# Editing a minibinder against an SSI family inhibitor

The target was an SSI family serine proteinase inhibitor from Saccharopolyspora rosea.

Target sequence: MSHRLTGRSVLMGITIIAGALSPGIAGAAPAAPAPTNLTLTVHQGADTRTAVLHCDPAGGDHPRATAACRELASIGGRLQELSSRRPERLCTMDYRPVTAQARGTWQGRPIKQSVSANNRCLLRARTGPVFDF

Starting binder: SDKVIAWYQLSKNTTIYLIQTEDDKYYFVEIGENGVKIQESNIPLIPDTIKDLYVVVDEDEDEDYYILTSENGKTQAIKRLKNQ

All structures and effects on binding described here came from computational prediction, not from laboratory measurement.

## Step 1: Y54T

Binder Y54, on strand 5, lay against target V115 and R126. With threonine there, predicted binding was far weaker than for the starting design, which remained the parent, the best design so far. The variant had no reliable placement on the target, probably because threonine is too short to cover the same surface as a ring.

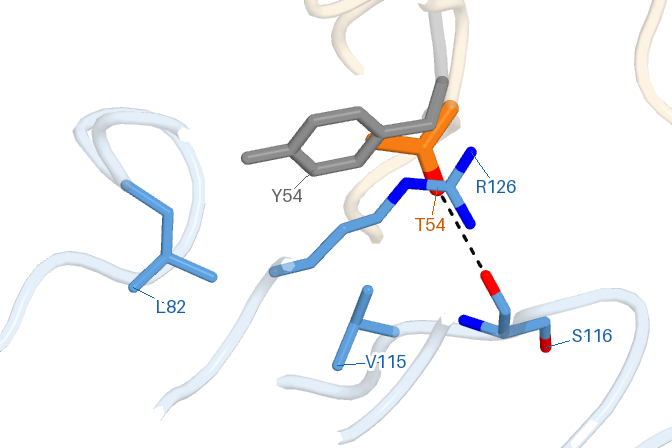
Y54T near target V115 and R126, with the old side chain gray, the new one orange and target residues blue. Only one of the repeated predictions is pictured each time, with dashes for its possible hydrogen bonds; some don't hold up in repeat predictions, and the text doesn't count them.

## Step 2: D52E+A77N

Binder D52 formed a salt bridge with target R126, and binder A77 touched target Q80. Computed binding went down, and both edits were dropped. No dependable pose emerged. Glutamate keeps the charge, so its extra length or asparagine's polar bulk may have been responsible.

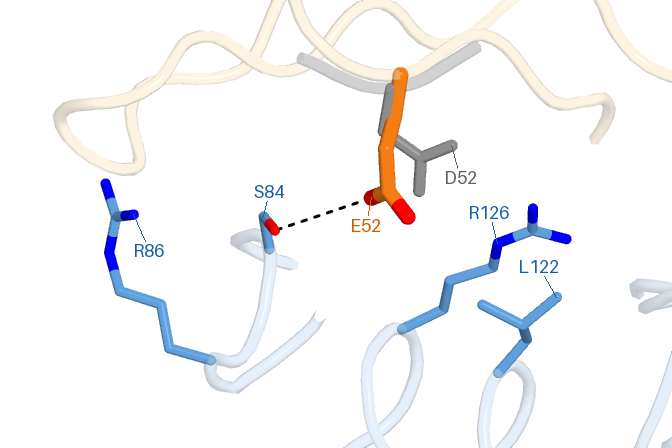
D52E beside target S84, R86 and R126.

## Step 3: D60E

The binder's loop residue D60 rested on target P110, I111 and K112, sharing a backbone hydrogen bond with the last. The variant was predicted to bind better and became the parent. E60 kept all three neighbours but lost that bond, while binder W7 gained contact with target M93. The longer side chain perhaps let the binder settle differently.

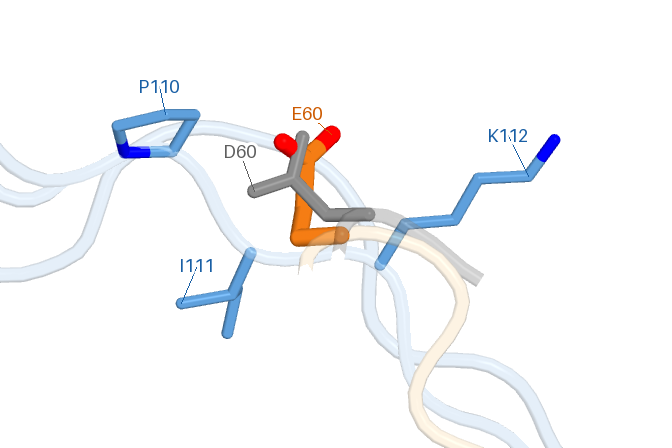
D60E with target P110, I111 and K112.

## Step 4: Y8F+K12V+A77V

Binder Y8 hydrogen-bonded to the target's S116 backbone and touched R126. Binder K12 met target Y95 through packing and a backbone hydrogen bond, and binder A77 touched target Q80. Predicted binding was about the same, so the parent stayed.

F8 lay against target S116, A117 and R126, V12 only grazed Y95, and V77 still reached Q80. Binder E61 lost a salt bridge to target R78. New packing may have offset the lost polar contacts.

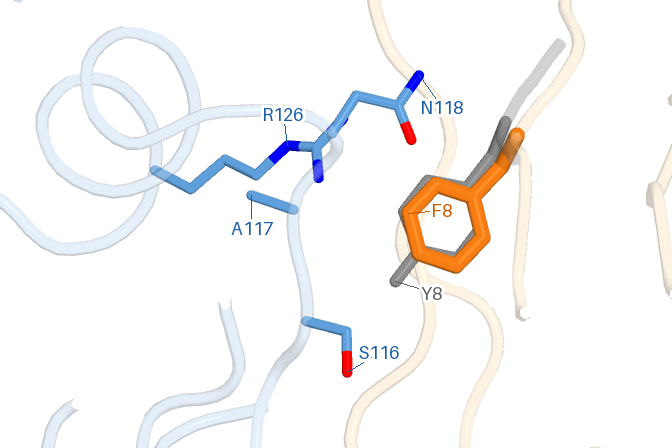
Y8F among target S116, A117 and R126.

## Step 5: K12L+V56F+E60G

Binder K12 engaged target Y95, V56 nestled among target L79, Q80 and V115, and E60 covered target P110 to K112. Computed binding fell steeply, and the set was discarded. No convincing complex formed. Phenylalanine may have overfilled valine's space, or glycine loosened the loop, but the edits could not be separated.

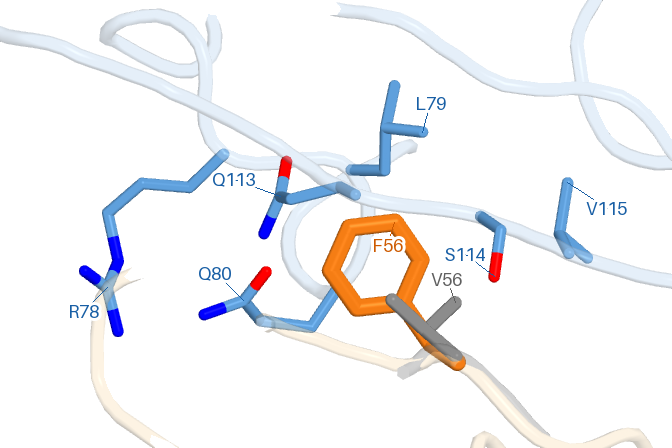
V56F overlaid on the parent's pose, near target L79, Q80 and V115.

## Step 6: E59K

Binder E59 held target K112 through backbone pairing, packing and a salt bridge. The lysine variant was predicted to bind much worse and was not kept. Its position on the target was uncertain, most likely because the edit turned an attraction into repulsion between two positive charges.

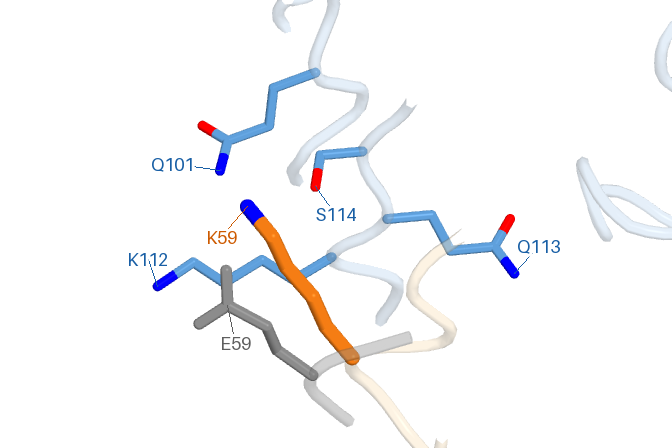
E59K overlaid on the parent's pose, near target Q101 and K112.

## Step 7: K12I+D58Y

Binder K12 contacted target Y95, while binder D58 leaned on target Q113 and hydrogen-bonded to it. Predicted binding was far weaker, leaving the parent in place. There was no trustworthy pose to inspect. Tyrosine might have been too large beside Q113, although isoleucine could also have contributed.

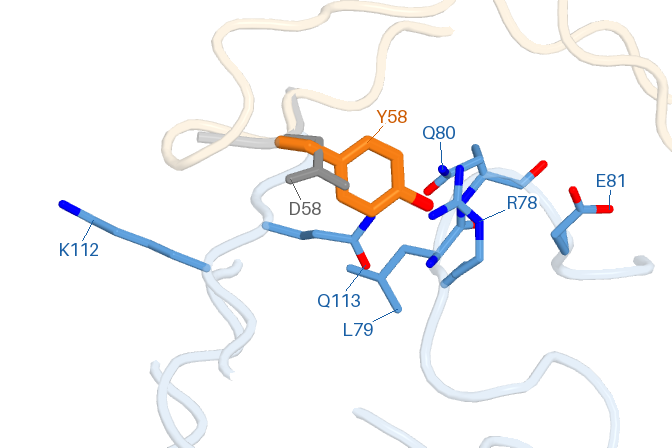
D58Y overlaid on the parent's pose, near target Q80 and Q113.

## Step 8: W7H

On the binder's first strand, W7 touched target M93. Histidine left computed binding essentially unchanged and was not adopted. H7 made no lasting target contact, suggesting that tryptophan's contact with methionine contributed little.

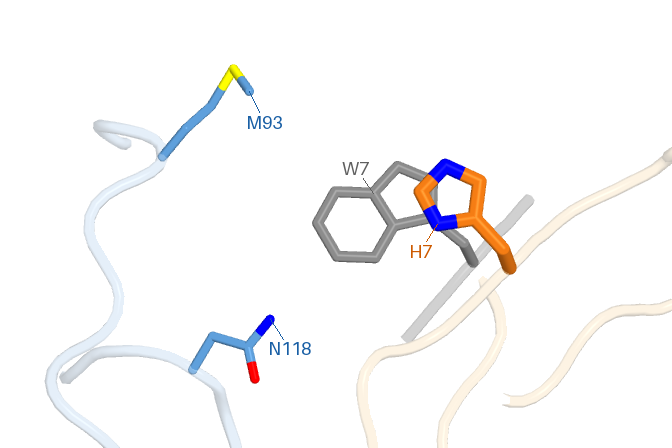
W7H with target M93 and N118.

## Step 9: Q9E+Y54W+E59R

Binder Q9 touched target Y95 and N118, Y54 covered target V115 and R126, and E59 paired with target K112. Together the edits sent computed binding sharply down, and none was retained. The pose was unresolved. Charge reversal at 59, as in step 6, could have sufficed, so tryptophan and the new glutamate could not be judged separately.

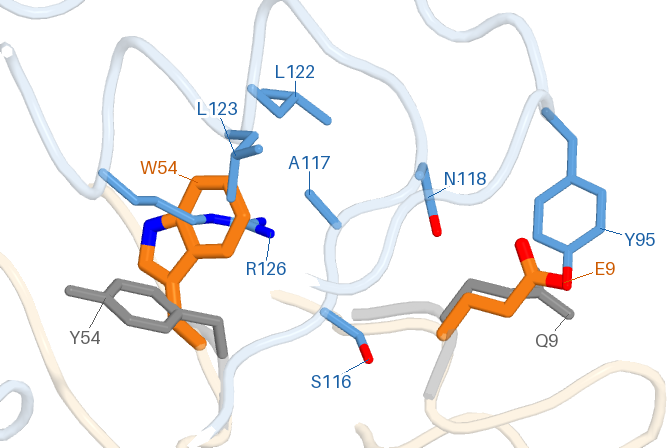
Y54W and Q9E overlaid on the parent's pose, near target Y95, N118 and R126.

## Step 10: V57A+D58F

Binder V57 paired backbone to backbone with target S114, next to the hydrogen bond from binder D58 to target Q113. This variant was predicted to bind far worse and was set aside. It found no settled pose. Alanine favours strands less than valine does, and phenylalanine cannot supply aspartate's hydrogen bond; either might have mattered.

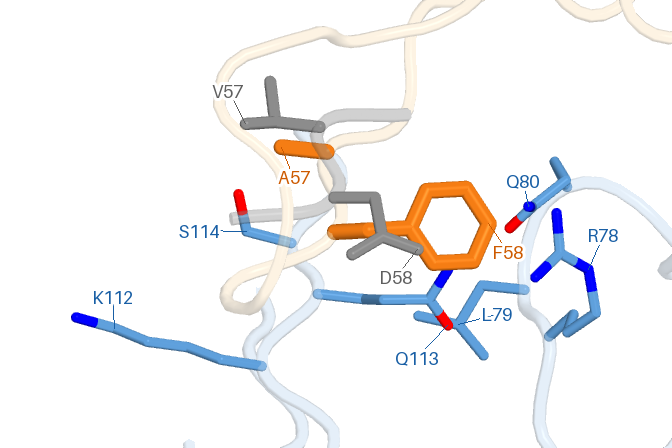
D58F and V57A overlaid on the parent's pose, near target Q113 and S114.

## Step 11: V56R

Binder V56 sat against target L79, Q80 and V115. Arginine made predicted binding much weaker, so valine stayed. No reliable arrangement appeared, plausibly because a long, charged side chain suited this small, largely nonpolar patch poorly.

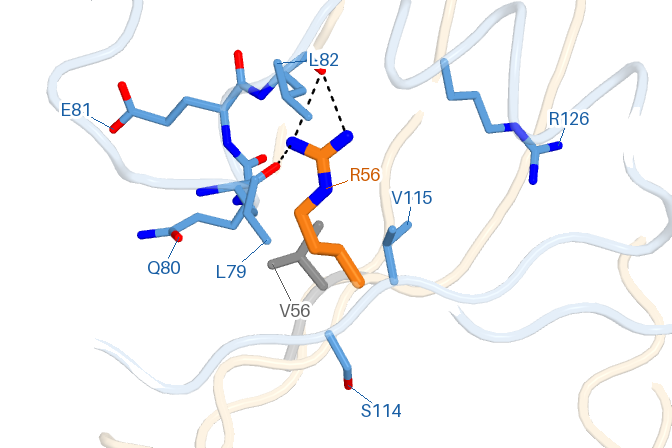
V56R with target L79, Q80 and V115.

## Step 12: Y54F+T75S

Binder Y54 lay on target V115 and R126, and binder T75 hydrogen-bonded to the target's L82 backbone. Computed binding went up, and both edits joined E60 in the parent.

F54 kept the ring's contacts, so the hydroxyl seemed dispensable. S75 kept the hydrogen bond and also touched target S83. Binder D52 gained packing and a hydrogen bond with target S84, and binder T69 reached S83, while binder W7 and A77 lost their contacts. A closer fit around this target loop may explain the gain, though neither edit was tested alone.

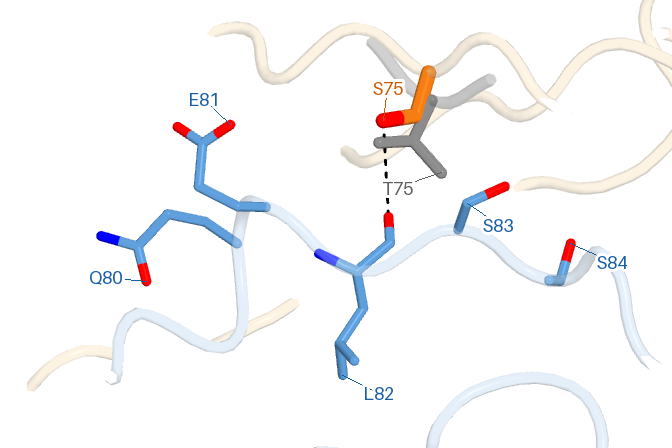
T75S beside target L82, S83 and S84.

## Step 13: S11G

Binder S11, on strand 1, only brushed target Y95. With glycine the design was predicted to bind worse, and serine was retained. G11 made a backbone hydrogen bond to Y95, but binder D52 lost its hold on target S84, and binder T69 its bond to that residue's backbone. Added flexibility may have shifted the binder's seating.

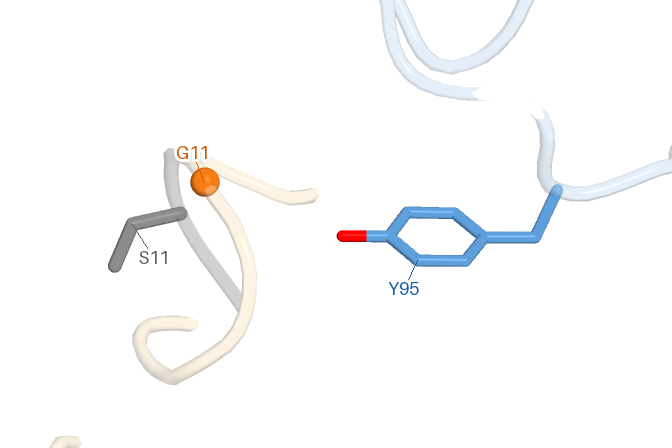
S11G next to target Y95.

## Step 14: V57R

Binder V57 met target S114 through its backbone. Predicted binding was weaker with arginine, and the parent stood. R57 made the same hydrogen bond, so the contacts did not explain the loss.

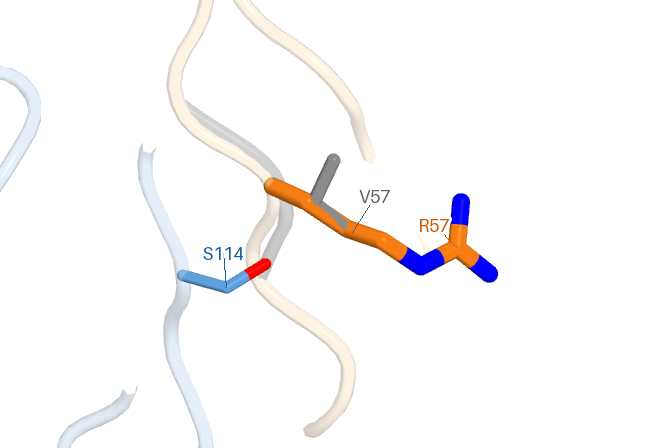
V57R next to target S114.

## Step 15: K12W+V57L+S75R

In this parent, K12 just grazed target Y95, V57 paired with target S114, and S75 contacted target L82 and S83. Computed binding dropped a long way, and the edits were rejected.

W12 had no persistent contact, and L57 kept the pairing. R75 instead touched target S84 and R126 and hydrogen-bonded to the A125 and R126 backbones. Binder D52 lost target S84, and binder V56 lost target V115. Arginine's reach may have disturbed the interface, though its effect was not isolated.

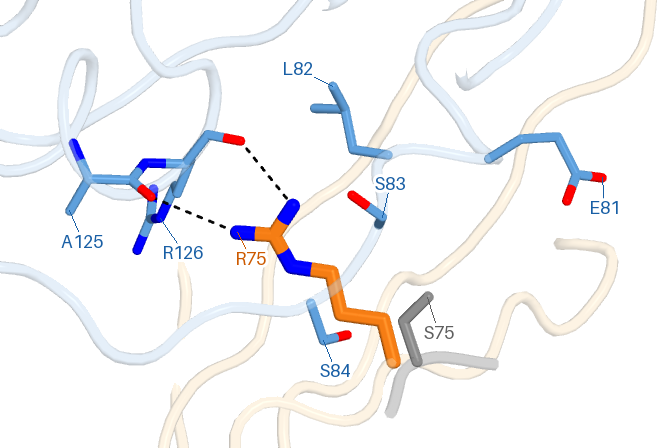
S75R among target L82, S84, A125 and R126.

## Step 16: K51I+V57R+N72D

Binder K51 skimmed target S84, V57 paired with target S114, and binder loop residue N72 had no stable target contact. Predicted binding was stronger, making this the new parent.

Contacts at all three positions stayed as before, while binder W7 regained target M93. Since V57R alone had been unfavourable, the gain presumably involved K51I, N72D or their interplay with it. The contacts offered no clear mechanism.

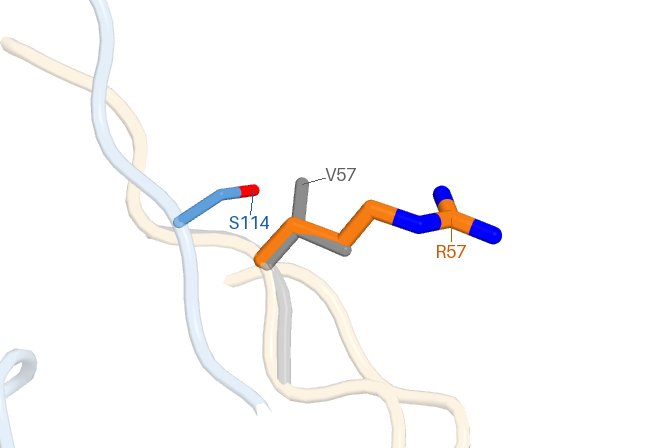
V57R shown with target S114.

## The final design

The best design came from step 16. It carried K51I+Y54F+V57R+D60E+N72D+T75S and was predicted to bind far better than the start, with a confidently modelled interface.

Final binder: SDKVIAWYQLSKNTTIYLIQTEDDKYYFVEIGENGVKIQESNIPLIPDTIIDLFVVRDEEEDEDYYILTSEDGKSQAIKRLKNQ

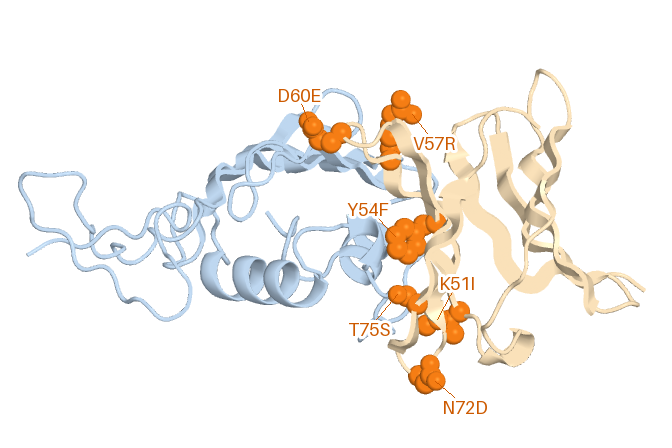
The final complex, with the target pale blue, the binder pale orange and side chains that differ from the start as orange spheres.

## What this target wants from a binder

The predictions favoured a binder strand and loop whose backbone, at 57 and 59, paired with target S114 and K112. The clearest side-chain preferences were a ring at binder 54 against target V115 and R126, a compact nonpolar residue at 56 beside target L79, and an acid at 59 facing target K112. Glutamate was preferred to aspartate at 60.

Combined edits gave more tentative support to aspartate at binder 52 for target R126, aspartate at 58 beside target Q113, and a small hydroxyl residue at 75 near target S83. Binder position 8 appeared to accept either tyrosine or phenylalanine.

The predictions argued against shrinking 54 to threonine, arginine at 56, positive charge at 59 and glycine at 11. Aromatics at 56 or 58 and arginine at 75 also looked unfavourable, but were only tried alongside other edits.